Side-chain substitutions in a minibinder against a UPF0235 protein

A lone cysteine sits in a loop at this binding site, with arginines, prolines and isoleucines around it. It belongs to the target, UPF0235 protein F2692_14740 from Actinomycetota.

Target sequence: MTAQPERLAVRVIPCSRRNEAAGERAGRLIVRVTAAPVDGRANDAVREVVAAHLGVRVPAVTIIQGERSRDKLLEIRR

The starting design, a helical minibinder of 91 residues: GLRKLRQFRDFARESLEDAEEYPPPDFVRSILEELYSILKRYDEMRKEDVIRSLKRLRSRIKNLAKKHTEDINLRQFLIRYISKVIEEVRQ

Structure prediction before any mutation:
């Protein structure tokens, strides 16, 4: 049990060849996705990429801010 | 409506701003540049001329030579995206 929830800031780069984690910059994990942010597929891809990146299951990853934004804040519950 | 057209314009602008550090494939950058150019001048153009320009852009994507199979999904995404923009302009 953590004393505080783990938070992860993400910057989403759409129009990419693959869904992948692409390093960190300015305190944000860079996540490339092939989908556009106008549908839920981008959010699903972000959760999957982040889960794989952190070695957790997808339900452990929740978008808590920025559901329709390239700048997202995620909460991780291991 | 105008709100959704602004969203499409802003998508293109933001994608181009990110491209310096996180470059997309070259053809994607070219397509996004033209899309942004059309949409930022939307209020200065006739609806029919906007649609014609968007259709021309979509045809360019359809006619691009394929070098790698990984680009086909991205090309299909861009074709569908521009088709949504055309539909929105018609409304």
């Amino acid at each position: 049990m953590t004393a505080q929830p783990e938070r992860l800031a993400v910057r989403v780069i759409p129009c990419s060849r693959r869904n992948e984690a692409a390093g960190e910059r300015a305190g944000r994990l860079i996540v490339r996705v092939t989908a556009a942010p106008v549908d839920g597929r981008a959010n699903d891809a972000v959760r999957e990429v982040v889960a794989a990146h952190l070695g957790v299951r997808v339900p452990a990853v929740t978008i808590i801010q920025g559901e329709r934004s390239r700048d997202k804040l995620l909460e991780i519950r291991r | 409506g105008l709100r959704k057209l602004r969203q499409f314009r802003d998508f293109a602008r933001e994608s181009l701003e990110d491209a310096e550090e996180y470059p997309p494939p070259d053809f994607v950058r070219s397509i996004l540049e033209e899309l942004y150019s059309i949409l930022k001048r939307y209020d200065e153009m006739r609806k029919e001329d906007v649609i014609r320009s968007l259709k021309r852009l979509r045809s360019r994507i359809k006619n691009l030579a394929k070098k790698h199979t990984e680009d086909i999904n991205l090309r299909q995404f861009l074709i569908r995206y521009i088709s949504k923009v055309i539909e929105e302009v018609r409304q």

Every structure and binding outcome here is computed, not measured. Each round makes substitutions in the parent, meaning the best design so far, and is judged against it. Substitutions are always in the binder, and target residues are marked as such.

1. In helix 1, E14 lies against target R70 and forms a salt bridge with it. Loop residue D71 pairs with target R17, and L74 in helix 4 touches target C15. Is binding preserved, improved or reduced following E14M, D71L and L74E? Prediction: Greatly reduced, and the parent stays. No reliable bound arrangement emerges. Removing acids that face arginines and putting a charge at a nonpolar contact could each contribute.

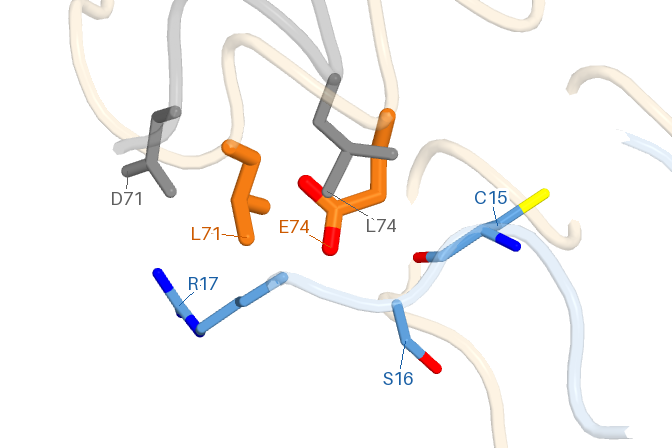
L74E and D71L near target C15, S16 and R17, with old side chains in gray, new ones in orange and target residues in blue. The close-ups each come from a single predicted structure, whose polar contacts are dashed; the text counts only contacts that most of the models share.

2. E21 in helix 1 pairs with target R25, while Y22, in the following loop, rests on target I13 and I30. What is the call on E21K with Y22E: keep, cut or indifferent? Prediction: Cut; modelled binding worsens. The binder cannot be placed with confidence. Lysine may repel the arginine, and glutamate is probably a poor replacement for a ring against isoleucines.

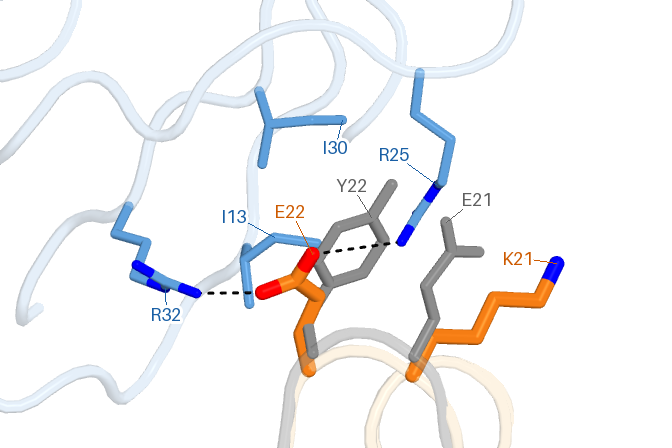
Y22E and E21K with target I13, R25, I30 and R32.

3. S15 in helix 1 hydrogen-bonds to target R70. Is S15T a gain-of-affinity substitution? Prediction: Yes, computed affinity improves, and T15 joins the parent. Threonine keeps the hydrogen bond and also touches target C15. Its extra methyl group probably adds packing while the hydroxyl continues its old job.

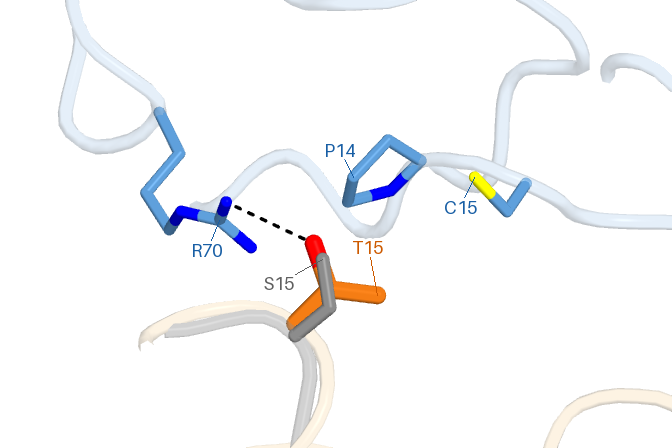
S15T with target P14, C15 and R70.

4. G1, at the start of the binder, has no lasting contact with the target. Does the binder bind better with G1D? Prediction: No, it is expected to bind about the same, and the parent stays. The aspartate finds no partner either, so its charge is presumably too remote to matter.

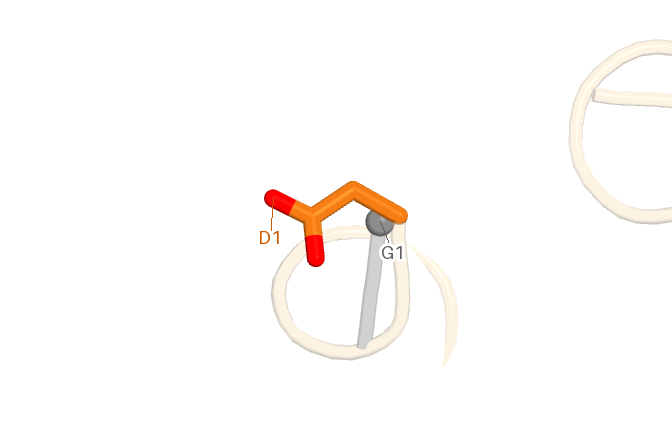
G1D, with no target residue near enough to draw.

5. Among the binder's loop residues, Y22 covers target I13 and I30, and D71 pairs with target R17. Are Y22D and D71Q together expected to enhance or reduce affinity? Prediction: They are expected to reduce it, and neither is kept. D22 finds a salt bridge with target R32, but Q71 makes no steady contact and binder V28 leaves target C15. The new charge pair apparently cannot repay the lost packing and the lost bridge.

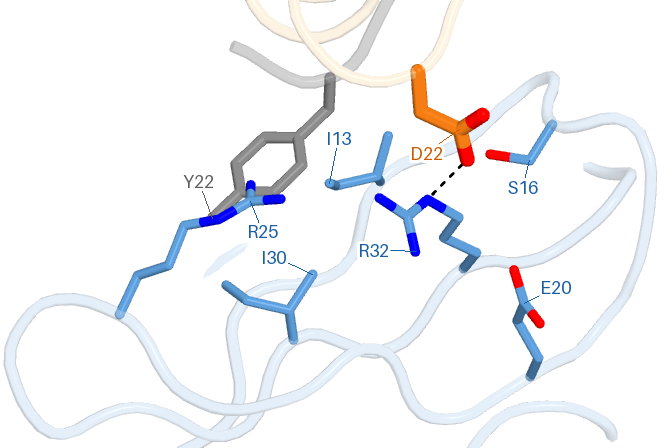
Y22D among target I13, S16, R25, I30 and R32.

6. E14 in helix 1 still holds target R70 through packing and a salt bridge. So, E14D: good idea or bad idea for binding? Prediction: Neither, really. Modelled binding holds steady, and E14 stays. The shorter aspartate only grazes target R70, and binder F11 loses target P37. This suggests that the salt bridge at position 14 contributes little.

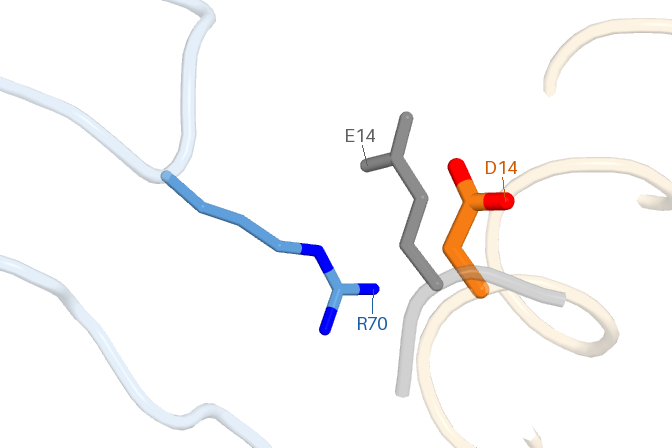
E14D beside target R70.

7. E21 forms a salt bridge with target R25, while V50 and K55 in helix 3 have no regular target partners. Is binding preserved, improved or reduced following E21Y, V50F and K55E? Prediction: Improved, and all three enter the parent. Y21 lies against target R25, and F50 and E55 remain off the interface. The binder shifts: its N73 and F77 meet target C15, and N73 hydrogen-bonds to the backbone of target S16. Meanwhile binder F11 gives up target P14, A36 and R70. A ring suits arginine's flat guanidinium group, which may explain the gain, but no substitution is tested alone.

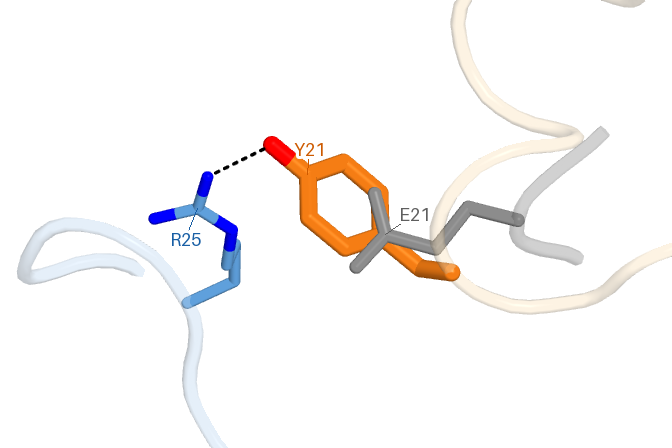
E21Y beside target R25.

8. S53 in helix 3 makes no persistent target contact. Keep, cut or indifferent for S53E? Prediction: Cut; computed binding worsens. E53 does not engage the target either, and binder F77 even gains a contact with target V38. The contacts do not explain the decline.

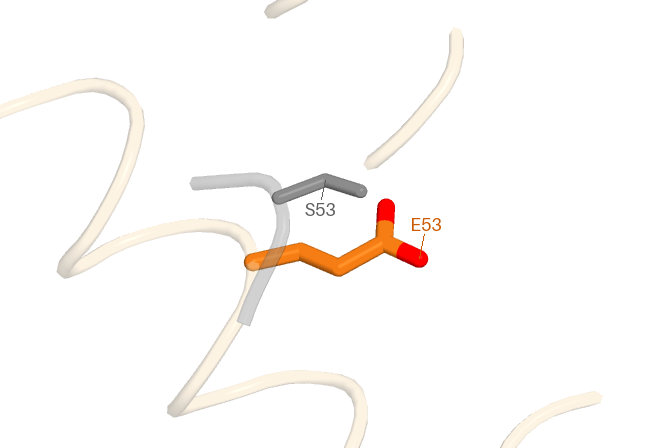
S53E, with no target residue close enough to show.

9. Neither P24, in the loop after helix 1, nor S59, in helix 3, steadily touches the target. Do P24Q and S59D bring a gain of affinity? Prediction: Yes, modelled affinity improves, and both are carried forward. The new residues also lack target partners, but binder Y21 gains packing with target I13 and a backbone hydrogen bond with target R32. Binder Y22 now hydrogen-bonds to the backbone of target P14, while F77 loses target P37. Removing proline may let the loop settle differently, though S59D could also contribute.

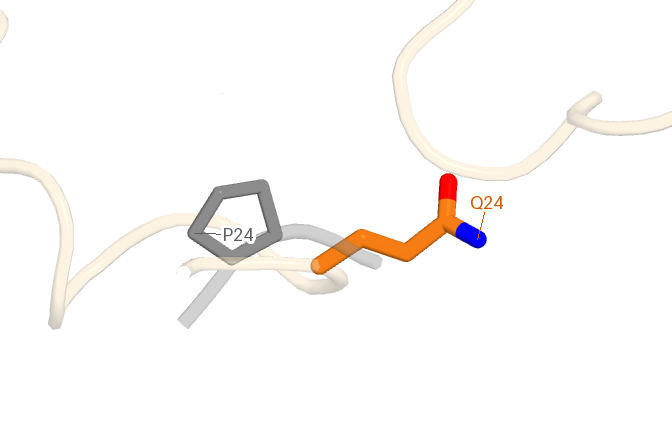
P24Q, with no target residue within drawing range.

10. In helix 1, T15 hydrogen-bonds to target R70 and A19 has no steady target partner. F77 in helix 4 sits against target C15, A36 and V38. Does the binder bind better with T15S, A19V and F77H? Prediction: No, it is expected to bind far worse, and the parent stands. S15 keeps the hydrogen bond, V19 stays off the target, and H77 loses target V38. New polar links, from binder E17 to target R11 and binder Y21 to target R25, do not compensate. Histidine may be too polar for this patch, but undoing round 3 or crowding the binder with valine could also hurt.

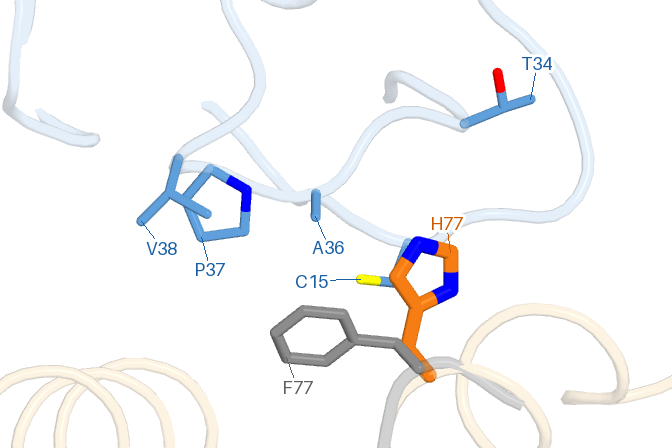
F77H with target C15, T34, A36, P37 and V38.

11. Y21 contacts target I13, R25 and I30 and has a backbone hydrogen bond with target R32. Loop residue P23 has no stable target contact. Is Y21W with P23E expected to be affinity-enhancing or affinity-reducing? Prediction: Expected to be enhancing, and this becomes the parent. W21 keeps the tyrosine's partners, E23 forms a salt bridge with target R17, and binder E17 forms one with target R11. The added charge pairing is a plausible cause, although the larger ring may help too.

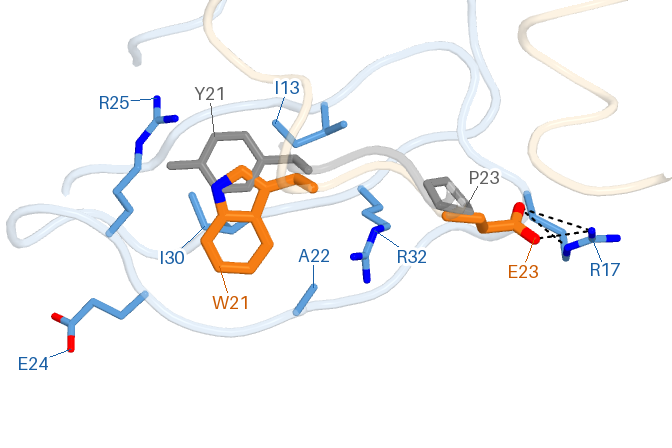
Y21W and P23E with target I13, R17, R25, I30 and R32.

12. E20 in helix 1 only brushes target R25. In helix 4, N73 and L74 both touch target C15; N73 hydrogen-bonds to the backbone of target S16 and T34, and L74 bonds backbone to backbone with target C15. E20R, N73D and L74F: good idea or bad? Prediction: Bad idea; modelled binding drops sharply, and the parent stays. R20 meets the like charge of target R25, and D73 disengages. F74 retains packing without the backbone bond. Binder T69 loses its backbone bond with target R17, though E23 gains packing there. Both repulsion and lost hydrogen bonds are likely costs, since aspartate lacks asparagine's donor group.

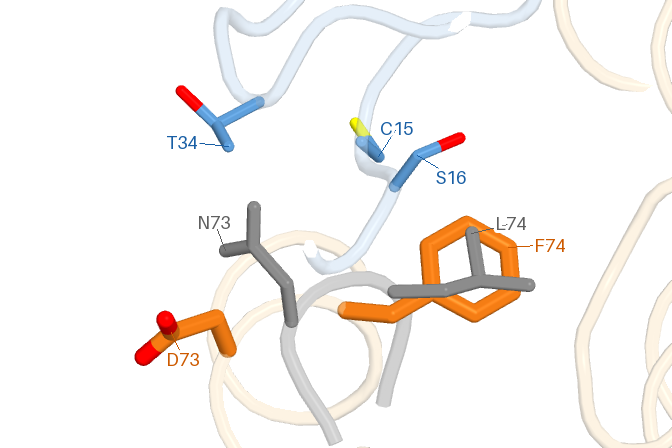
N73D and L74F with target C15, S16 and T34.

13. W21 lies across target I13, R25 and I30, and Y81 in helix 4 touches target V38. Is binding preserved, improved or reduced following W21Y and Y81S? Prediction: Preserved, so the parent is unchanged. Y21 keeps the same partners, including the backbone bond with target R32, while S81 loses touch with the target. Unless the effects cancel, either ring serves at position 21 and Y81 adds little. That points tentatively to P23E as the helpful change in round 11.

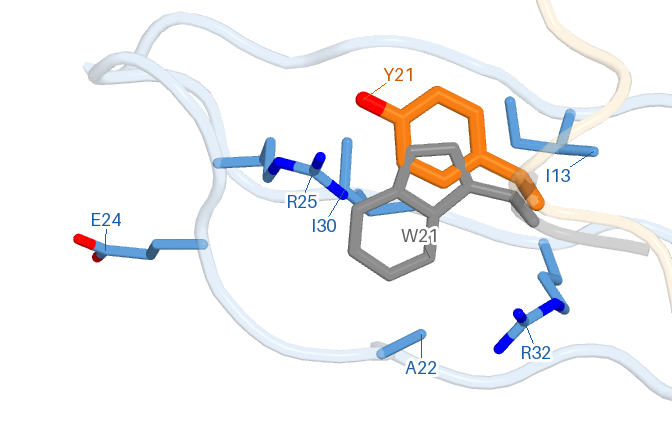
W21Y with target I13, R25, I30 and R32.

14. In helix 1, E17 pairs with target R11, while D18 bridges target R11 and R70 and touches target I13. N73 holds target C15, S16 and T34. What is the call on E17L, D18L and N73E: keep, cut or indifferent? Prediction: Cut; computed binding is far worse. The binder docks differently, with both leucines on target P37 and L18 also on target P14. E73 hydrogen-bonds to target S16 and pairs with target R32. The original polar contacts probably set an orientation that these replacements cannot hold.

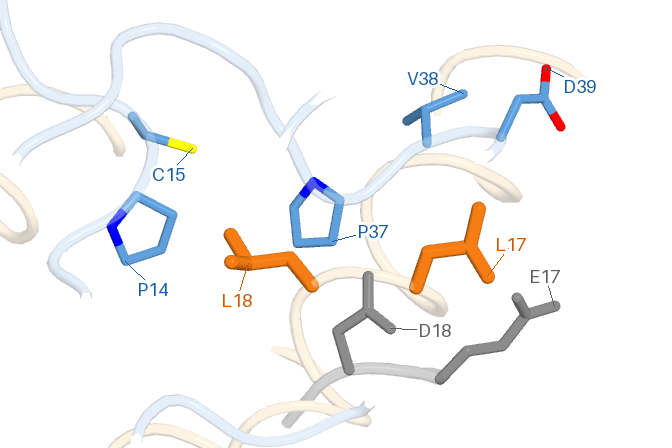
D18L and E17L near target P14, C15, P37 and V38, with the old binder laid onto the new pose.

15. D18 links target R11 and R70, and loop residue E70 just skims target R17. Does D18P with E70R give a gain of affinity? Prediction: No, expected affinity falls steeply, and both are dropped. There is no trustworthy complex to inspect. Proline removes the charge and may distort helix 1, while the new arginine may be repelled by target R17.

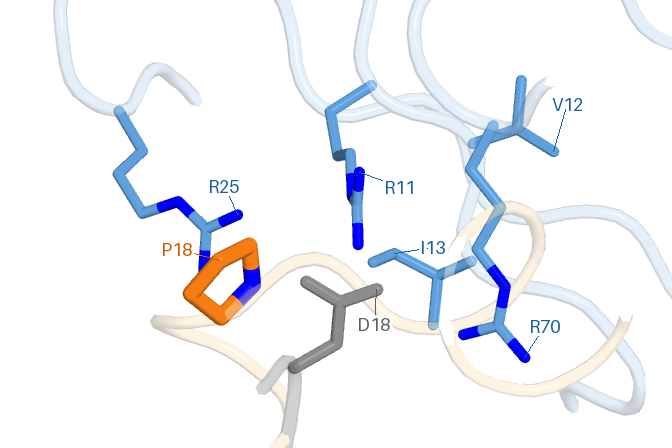
D18P near target R11, I13, R25 and R70, with the variant laid onto the parent's pose.

16. E14 meets target R70 through packing, a salt bridge and a backbone hydrogen bond. Does the binder bind better with E14Q? Prediction: No, modelled binding is about the same, and E14 remains. Glutamine keeps everything but the salt bridge. As in round 6, that charge pair appears dispensable.

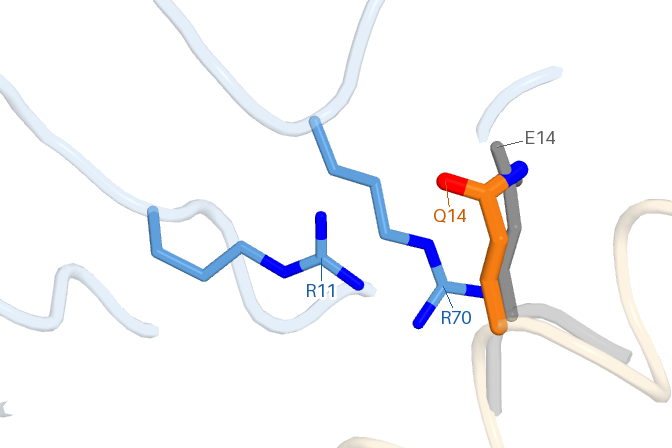
E14Q with target R11 and R70.

17. D18 rests against target I13 while pairing with target R11 and R70. Is D18Y expected to enhance or reduce affinity? Prediction: It is expected to reduce it greatly, so D18 stays. Tyrosine touches target R11 and I13 but cannot form salt bridges. Binder E14 also loses its backbone bond with target R70, and binder E17 its bridge to target R11. This single substitution suggests that a compact acid here organizes the neighboring contacts, which fits rounds 14 and 15.

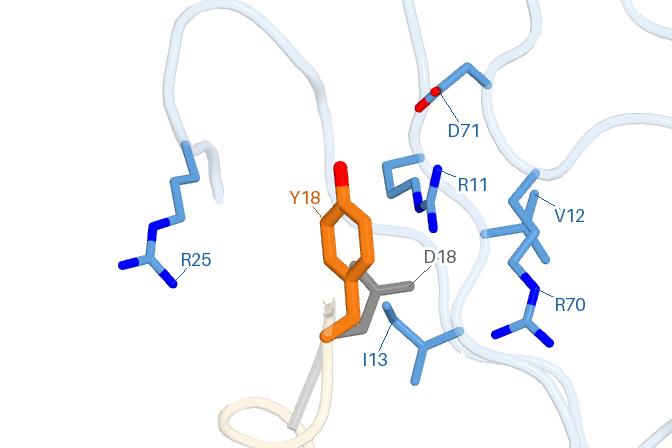
D18Y among target R11, I13, R25 and R70.

18. Early in helix 4, I72 grazes target R17, N73 bonds to the backbone of target S16 and T34, and L74 holds target C15 by packing and a backbone bond. I72L, N73H and L74P: good idea or bad? Prediction: Bad idea; computed binding drops a long way, and none is kept. H73 bonds to the backbone of target C15 and S16 and touches target S16 and R17, but L72 and P74 have no steady contact. Binder T69, F77 and Y81 lose target R17, A36 and V38, respectively, while E23 gains packing with target R17. Proline lacks a backbone NH and may unseat this end of the helix, though its effect is not isolated.

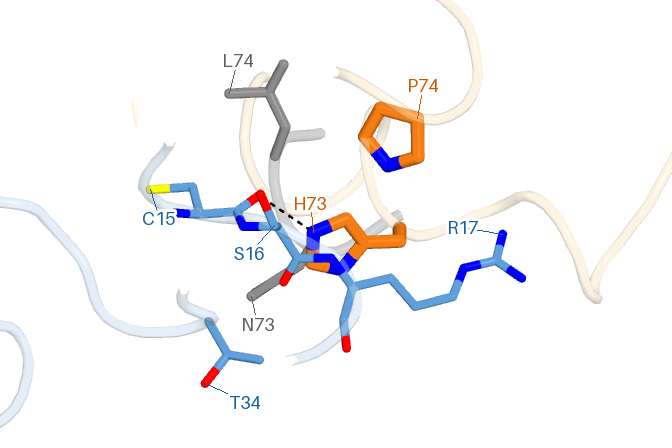
N73H and L74P with target C15, S16, R17 and T34.

The best design is the parent made in round 11, which carries S15T, E21W, P23E, P24Q, V50F, K55E and S59D relative to the start. It is predicted to bind far better than the starting design, with a confidently modelled interface.

Final sequence: GLRKLRQFRDFARETLEDAEWYEQPDFVRSILEELYSILKRYDEMRKEDFIRSLERLRDRIKNLAKKHTEDINLRQFLIRYISKVIEEVRQ

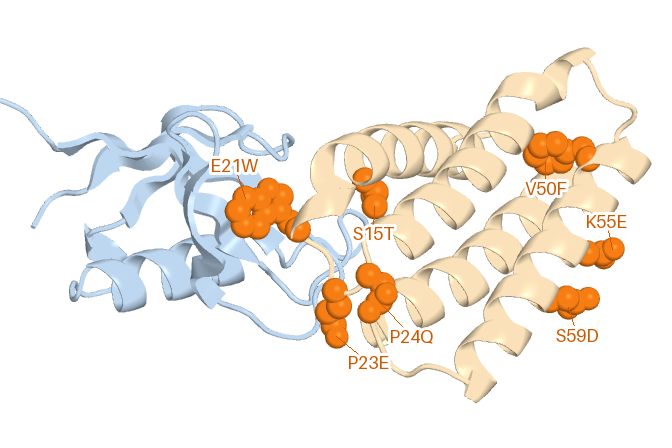
The whole final complex, with the target in pale blue, the binder in pale orange and side chains that differ from the start as orange spheres.

What does this target want from a binder? The predictions favor well-placed acids facing its arginines. The clearest case is binder D18, between target R11 and R70, since every variant that replaces it fares far worse. Binder E17 and E23 add pairs with target R11 and R17, respectively, whereas position 14 tolerates aspartate or glutamine. Extra negative charge away from the interface brings no dependable benefit.

The predictions also favor threonine at binder position 15, tryptophan or tyrosine at 21 against target I13, R25 and I30, and tyrosine at 22 beside target I13. Around target C15, they favor keeping binder N73 for its hydrogen bonds, L74 for its packing and backbone bond, and F77 for its nonpolar ring, although the evidence for the rings and for helix 4 comes from combined substitutions. The changes they argue against are positive charges facing the arginines, polar groups in place of the core nonpolar contacts, and prolines at positions 18 and 74.